The target was a bacterial carrier domain-containing protein, or possibly a single domain of it, and the binder was a 122-residue nanobody.

Target sequence: MDIKEKLAALEDMMELDAGTLTPETLLSDIEEWDSLSALSYVVMMKDDFGKKVTGDVVRGFKTVKDIMDTME

Starting nanobody: QVQLQESGGGLVQPGGSLRLSCAASGFTFSDALMSWVRQAPGEGREWVSAIRPDGSRSYYADSVKGRFTIARDNVKNTLYLLMDSLKSDDTAVYYCARFDLEADDGDFASIWGQGTQVTVSS

The predicted pose of the binder on its target:
Amino acid sequence: MDIKEKLAALEDMMELDAGTLTPETLLSDIEEWDSLSALSYVVMMKDDFGKKVTGDVVRGFKTVKDIMDTME
Amino acid sequence: QVQLQESGGGLVQPGGSLRLSCAASGFTFSDALMSWVRQAPGEGREWVSAIRPDGSRSYYADSVKGRFTIARDNVKNTLYLLMDSLKSDDTAVYYCARFDLEADDGDFASIWGQGTQVTVSS
């Protein structure tokens, strides 16, 4: 996935308009980043990337880039 | 005593419908992200659906989108799963669960129900 594809996937997961997110966007500024989005992320990582993420990793995210870096 | 108790499972024919219920007690239900998880024989657990504490947004697995509806009643402390257009692949035990990133059981669920069997067979 390239940068634009990762951003689009995250925008879709959080039901945000295209172009809303940048890698530098703070998750604390995103009202839509919540426990539902965290569940959706965990499912995406398992289904699309074959990865089982830990709660510690998810709780450690601060920026959109932090999430994007795991999406490989 | 924290409890989740599912009901409403049963045997249905393909194309049929069921409504699952989950009664919650012993915790503040309106603060919890609630979910349905299913497990078919010989398979791992799969998140089917989840719903925000306030009910404003929901998640659905691709396999059930358009067929299943999750809902919650925060007055009655009850979670629902309305299942339509059931297929044999939907046969599983369905568990009501509270999602929690701090749960260390690998499924991110801090509270589990006992499960209710749904069997879709002709």

The site was largely helical, with a hydrophobic patch formed by target Leu36, Ala38, Leu39, Val42, Val43 and Val58. Around it lay polar and charged target residues, including Glu15, Asp34, Ser35 and Arg59. Numbering here runs sequentially along each chain and follows no antibody scheme. All structures and outcomes came from predictions of the complex, and none was measured.

## Variant 1: alanine 50 to methionine

Binder Ala50 in CDR2, which rested against target Leu39, was mutated to methionine. The change was computed to be strongly unfavorable relative to the starting design, and no reliable binding pose emerged. Probably there was too little room over Leu39 for a long side chain.

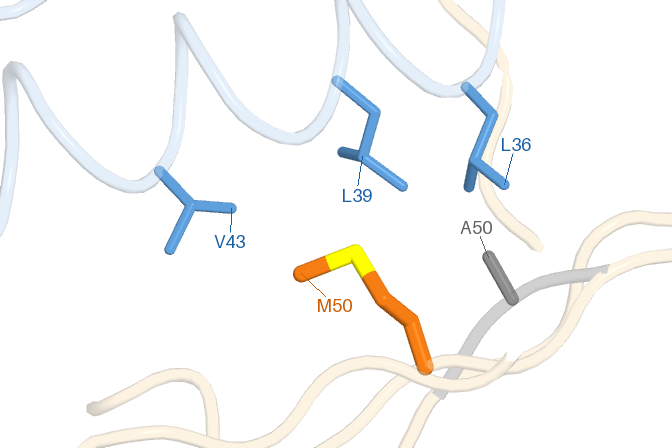
Alanine 50 (gray) to methionine (orange), with target Leu36, Leu39 and Val43 in blue. Each close-up shows one of several predicted models, with close polar atoms joined by dashes; the text counts only contacts that most of the models share.

## Variant 2: leucine 33 to histidine

In CDR1, histidine replaced Leu33, which lay against target Ser35 and Leu36. This was computed to be unfavorable. Histidine touched the same two residues, but contacts shifted elsewhere: binder Arg57 gained a salt bridge to target Asp34, while CDR3 lost packing against target Val58 and Arg59. A flat, polar ring may have seated the nanobody less well than leucine did.

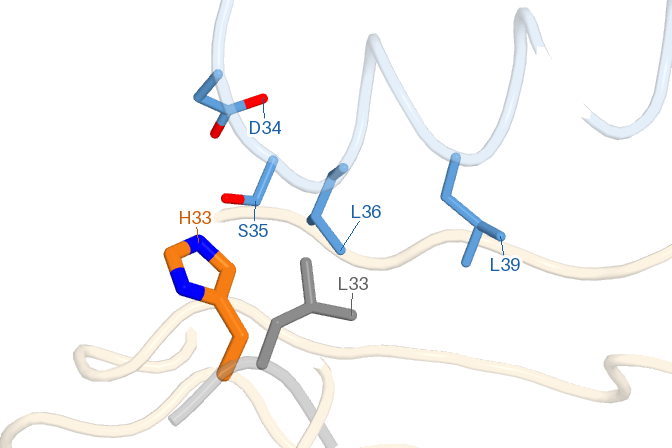
Leucine 33 to histidine, beside target Asp34, Ser35, Leu36 and Leu39.

## Variant 3: phenylalanine 99 to tyrosine

Phe99 in CDR3 contacted target Leu39, and mutation to tyrosine added a hydroxyl to its ring. The computed effect was highly unfavorable, and the complex could not be modelled with confidence. The hydroxyl may have been crowded, or buried without a hydrogen-bond partner.

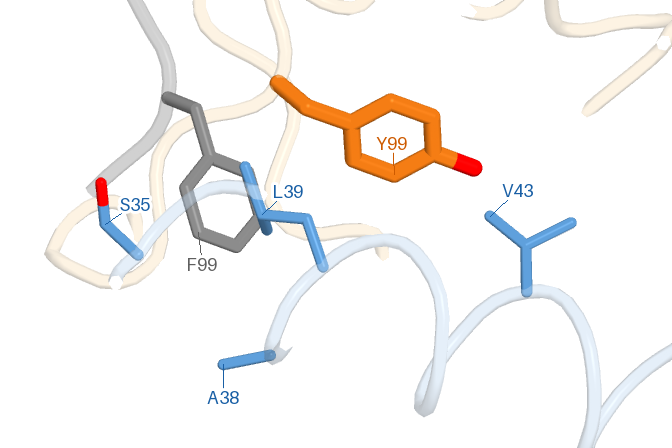
Phenylalanine 99 to tyrosine, with target Ser35, Ala38, Leu39 and Val43.

## Variant 4: serine 58 to glutamate

Ser58 in CDR2, which only grazed target Leu36, became glutamate. The prediction was unfavorable. Glutamate made just marginal contact with target Glu15 and Leu36, and binder Phe99 picked up target Ser35. Bringing a negative charge near Glu15 plausibly accounted for the cost.

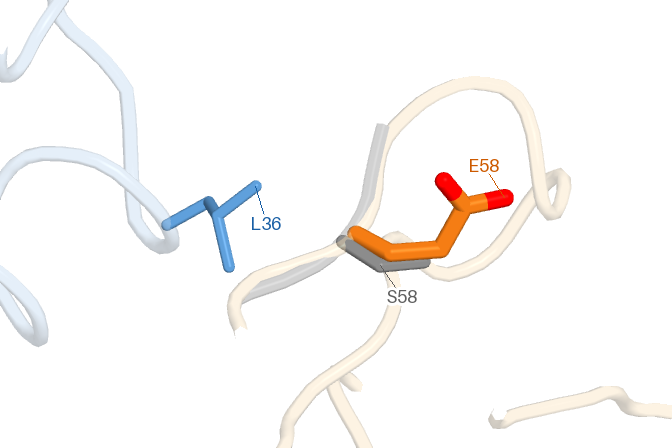
Serine 58 to glutamate, near target Leu36.

## Variant 5: phenylalanine 99 to glutamine

Glutamine took the place of the binder's Phe99 ring over target Leu39. This mutation was computed to be unfavorable. Gln99 still reached Leu39, and binder Leu33 now did too, but binder Tyr59, Leu101 and Glu102 lost their packing on target Leu39, Val58 and Arg59, respectively. A flexible amide was probably a poor substitute for a nonpolar ring on this surface.

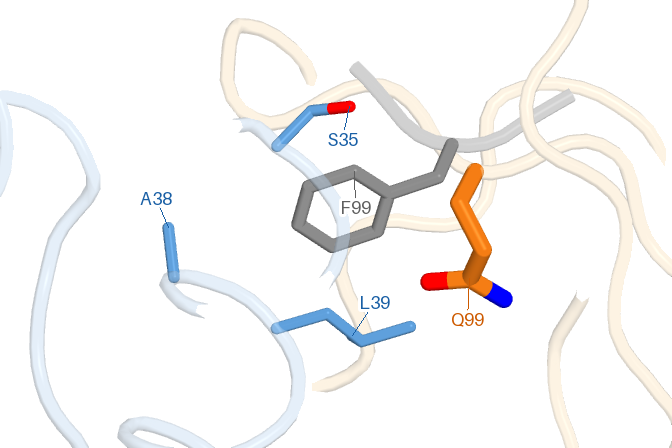
Phenylalanine 99 to glutamine, facing target Ser35, Ala38 and Leu39.

## Variant 6: tyrosine 59 to phenylalanine

Tyr59 in CDR2 sat against target Leu39 and Val43, and mutation to phenylalanine removed its hydroxyl. The change was computed to be favorable, making this the running best. Phe59 kept both contacts and added target Leu36 and Ser40, while binder Phe99 gained target Ser35. Without a polar tip to accommodate, the ring likely settled more fully onto the hydrophobic patch.

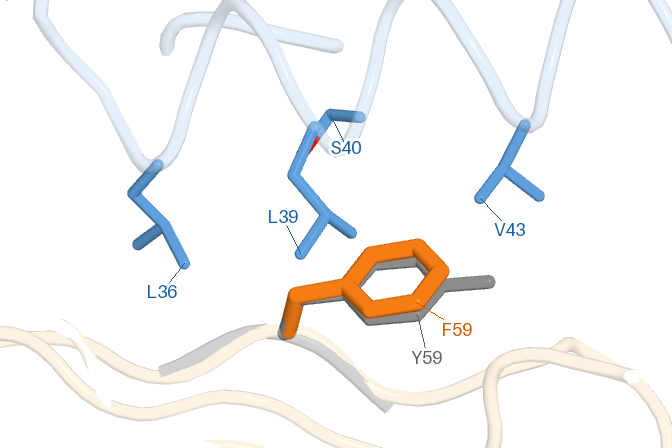
Tyrosine 59 to phenylalanine, with target Leu36, Leu39, Ser40 and Val43.

## Variant 7: leucine 33 to alanine

With Phe59 carried forward, binder Leu33 was shortened to alanine where it had covered target Ser35 and Leu36. The computed result was very unfavorable, with no dependable placement of the nanobody. This suggested that leucine's nonpolar bulk helped support the interface.

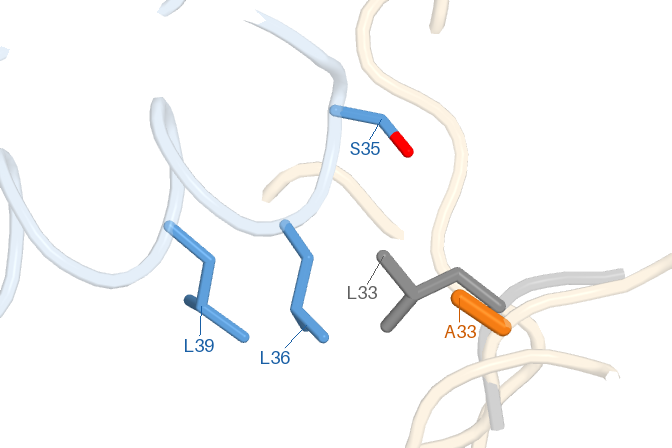
Leucine 33 to alanine, alongside target Ser35, Leu36 and Leu39.

## Variant 8: serine 58 to phenylalanine

Binder Ser58, in glancing contact with target Leu36, was exchanged for phenylalanine. The mutation was computed to be about neutral and was not kept. Even this large ring only brushed target Glu15 and Leu36. The position seemed to have room to spare, which pointed to charge rather than size as glutamate's earlier problem.

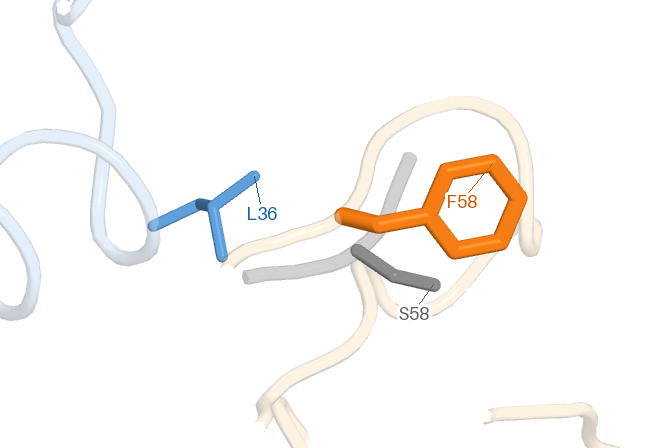
Serine 58 to phenylalanine, near target Leu36.

## Variant 9: alanine 50 to tyrosine

Tyrosine replaced binder Ala50, whose methyl group met target Leu39. Against the running best, this was computed to be strongly unfavorable. As with methionine, the model found no trustworthy pose. Two quite different large side chains giving the same result suggested a tight space.

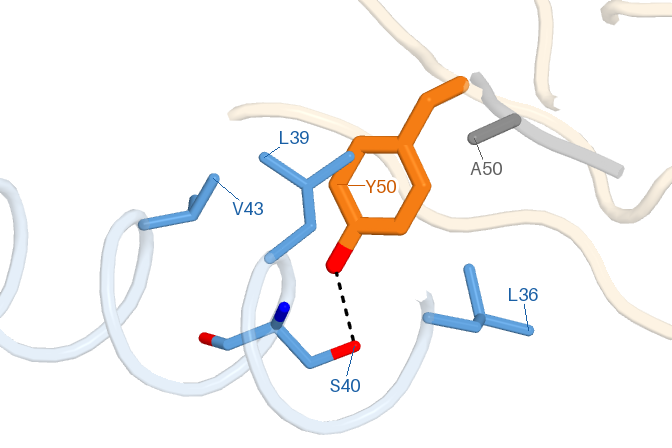
Alanine 50 to tyrosine, with target Leu36, Leu39, Ser40 and Val43.

## Variant 10: phenylalanine 108 to isoleucine

Phe108 in CDR3, which spanned target Val42, Thr54 and Gly55, was mutated to isoleucine. The prediction came out unfavorable. Ile108 retained only the Val42 contact. Its shape, with a branch right next to the backbone, may have fitted this part of the loop poorly.

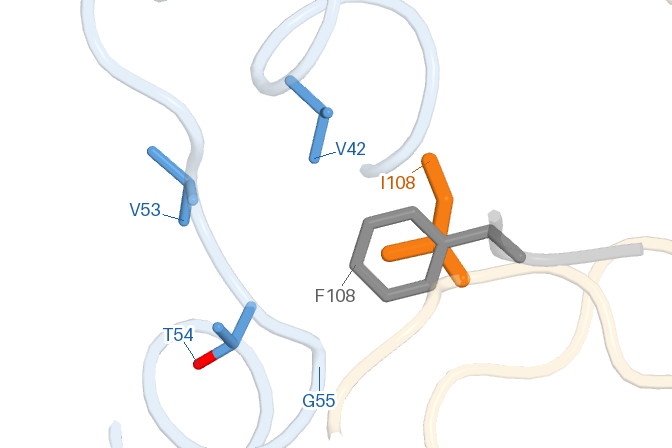
Phenylalanine 108 to isoleucine, beside target Val42, Val53, Thr54 and Gly55.

## Variant 11: phenylalanine 99 to tyrosine, with Phe59

Binder Phe99, now touching target Ser35 as well as Leu39, was again changed to tyrosine. The mutation was computed to be highly unfavorable here too, and the binding pose was uncertain. Together with the glutamine result, this implied that position 99 tolerated polar groups badly.

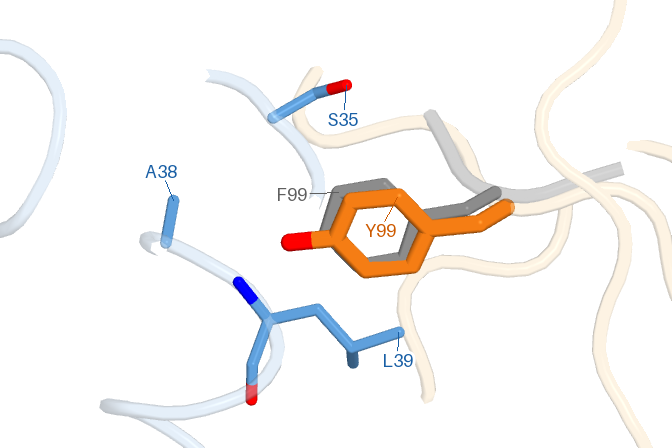
Phenylalanine 99 to tyrosine, with target Ser35, Ala38 and Leu39.

## Variant 12: leucine 33 to serine

Serine was substituted for binder Leu33, the packing partner of target Ser35 and Leu36. A large unfavorable effect was computed. Ser33 hydrogen-bonded to Ser35, but leucine's packing was gone, and binder Ala50 came off target Leu39. One hydrogen bond apparently could not repay the lost nonpolar contact.

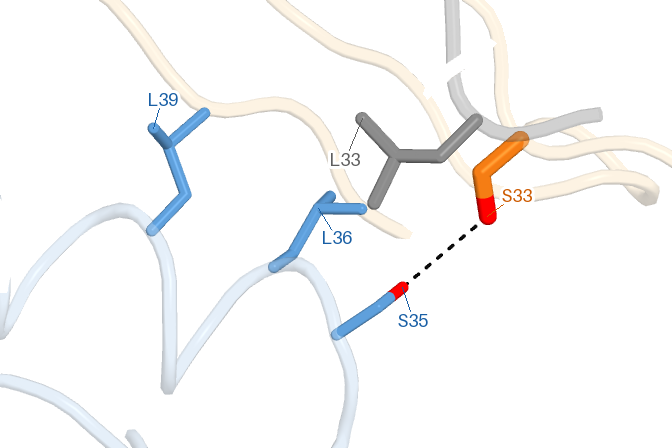
Leucine 33 to serine, next to target Ser35, Leu36 and Leu39.

## Variant 13: phenylalanine 108 to leucine

Binder Phe108, lying across target Val42, Thr54 and Gly55, became leucine. This was computed to be favorable, and Leu108 joined Phe59 in the running best. Leucine touched only Val42, just as isoleucine had, so the contacts did not explain their opposite outcomes. Branching one carbon farther from the backbone may have allowed an easier fit than either isoleucine or the bulkier ring.

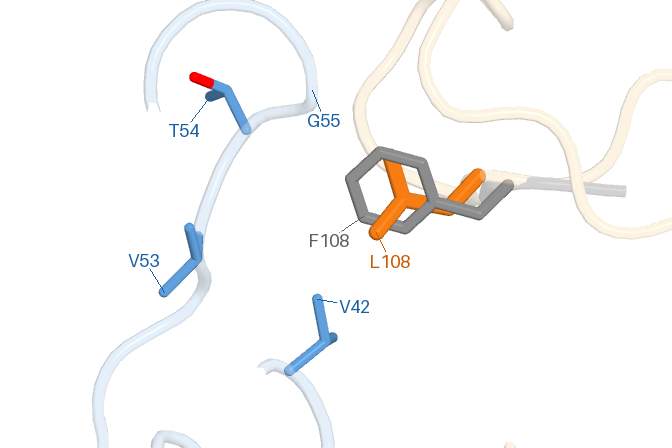
Phenylalanine 108 to leucine, beside target Val42, Val53, Thr54 and Gly55.

## Variant 14: aspartate 107 to serine

Asp107 in CDR3, which had no consistent contact with the target, was mutated to serine. The prediction was essentially unchanged, so aspartate stayed. Serine found no lasting partner either, suggesting that the position contributed little in this design.

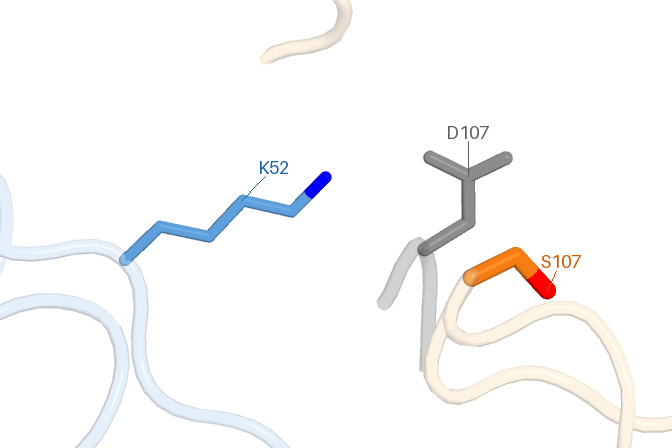
Aspartate 107 to serine, with target Lys52.

## Variant 15: arginine 52 to isoleucine

Arg52 in CDR2 formed a salt bridge with target Asp34 and leaned on target Leu36. Replacing it with isoleucine was computed to be very unfavorable. Ile52 kept only the Leu36 contact. Binder Arg57 switched its salt bridge from target Glu15 to Asp34, and binder Ala50 lost target Leu39. The two acidic residues seemed to be best served by an arginine each.

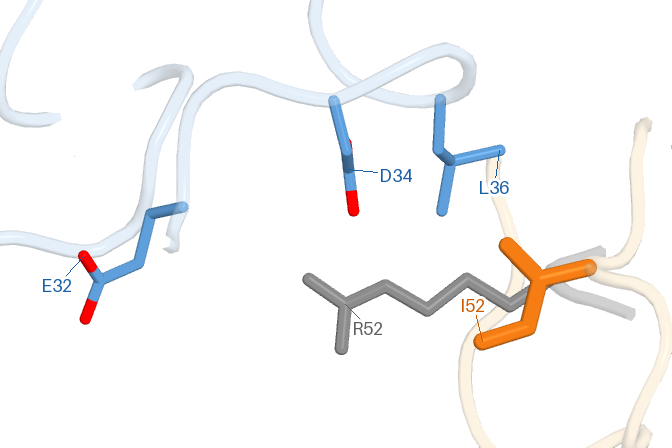
Arginine 52 to isoleucine, near target Glu32, Asp34 and Leu36.

## Variant 16: leucine 101 to histidine

Leu101 in CDR3 nestled among target Ala38, Gly55, Val58 and Arg59, with a backbone hydrogen bond to Arg59. Its mutation to histidine was computed to be strongly unfavorable. His101 kept that bond, still met Ala38 and Val58, and reached target Ser35, but it no longer packed against Gly55 or Arg59. Binder Ala103 gained a backbone hydrogen bond to Arg59, while binder Ala50 lost target Leu39. The polar ring was likely a poor match for this mostly nonpolar spot.

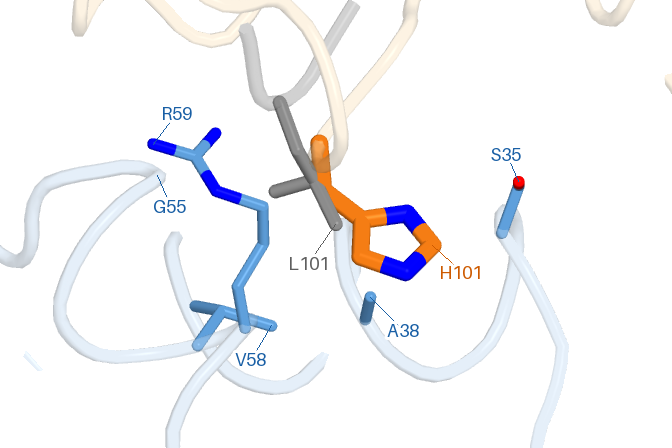
Leucine 101 to histidine, among target Ser35, Ala38, Gly55, Val58 and Arg59.

## Variant 17: glycine 106 to arginine

Gly106 in CDR3, which only skimmed target Lys52, was changed to arginine. The computed effect was favorable, and the mutation was kept. Arg106 made no persistent target contact itself. Instead, binder Asp104 gained packing against target Thr54 and hydrogen bonds to the backbone of target Gly55 and Asp56. The benefit was probably indirect: replacing a flexible glycine, or adding a positive charge to an acidic loop, may have helped position Asp104.

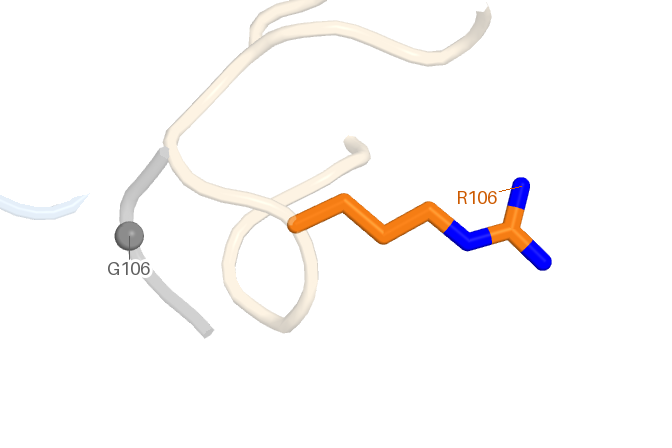
Glycine 106 to arginine, with the previous binder overlaid on the new pose and no target residue close enough to draw.

## The final design and what the target favored

Variant 17 was the best design overall, combining tyrosine 59 to phenylalanine, phenylalanine 108 to leucine and glycine 106 to arginine. It was computed to be far more favorable than the start, and its interface was predicted with confidence.

Final nanobody: QVQLQESGGGLVQPGGSLRLSCAASGFTFSDALMSWVRQAPGEGREWVSAIRPDGSRSFYADSVKGRFTIARDNVKNTLYLLMDSLKSDDTAVYYCARFDLEADDRDLASIWGQGTQVTVSS

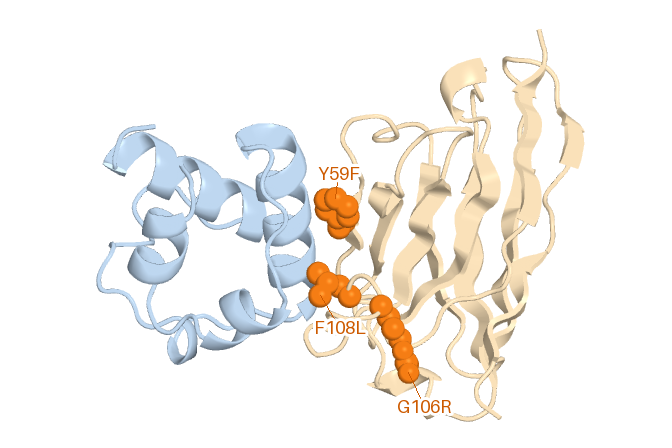
The whole final complex, with the target in pale blue, the binder in pale orange and the side chains that differ from the start as orange spheres.

The predictions favored a closely fitted, nonpolar center around target Leu39. On the binder, that meant framework Trp47, a small Ala50, and phenylalanine rather than tyrosine at both 59 and 99. Three binder leucines extended the packing: Leu33 against target Ser35 and Leu36, Leu101 against target Ala38 and Val58, and Leu108 against target Val42.

At the rim, the favored design paired binder Arg52 and Arg57 with target Asp34 and Glu15. It also had arginine at binder position 106, with neighboring Asp104 bonded to the target backbone despite the like charge of target Asp56 nearby. Binder Asp107 formed a salt bridge with target Lys52 in this last model, though its value there went untested.

The binder changes to avoid, according to the predictions, were bulk at 50, small or polar residues at 33, polar groups at 99 and 101, an acid at 58, isoleucine at 108 and loss of the arginine at 52.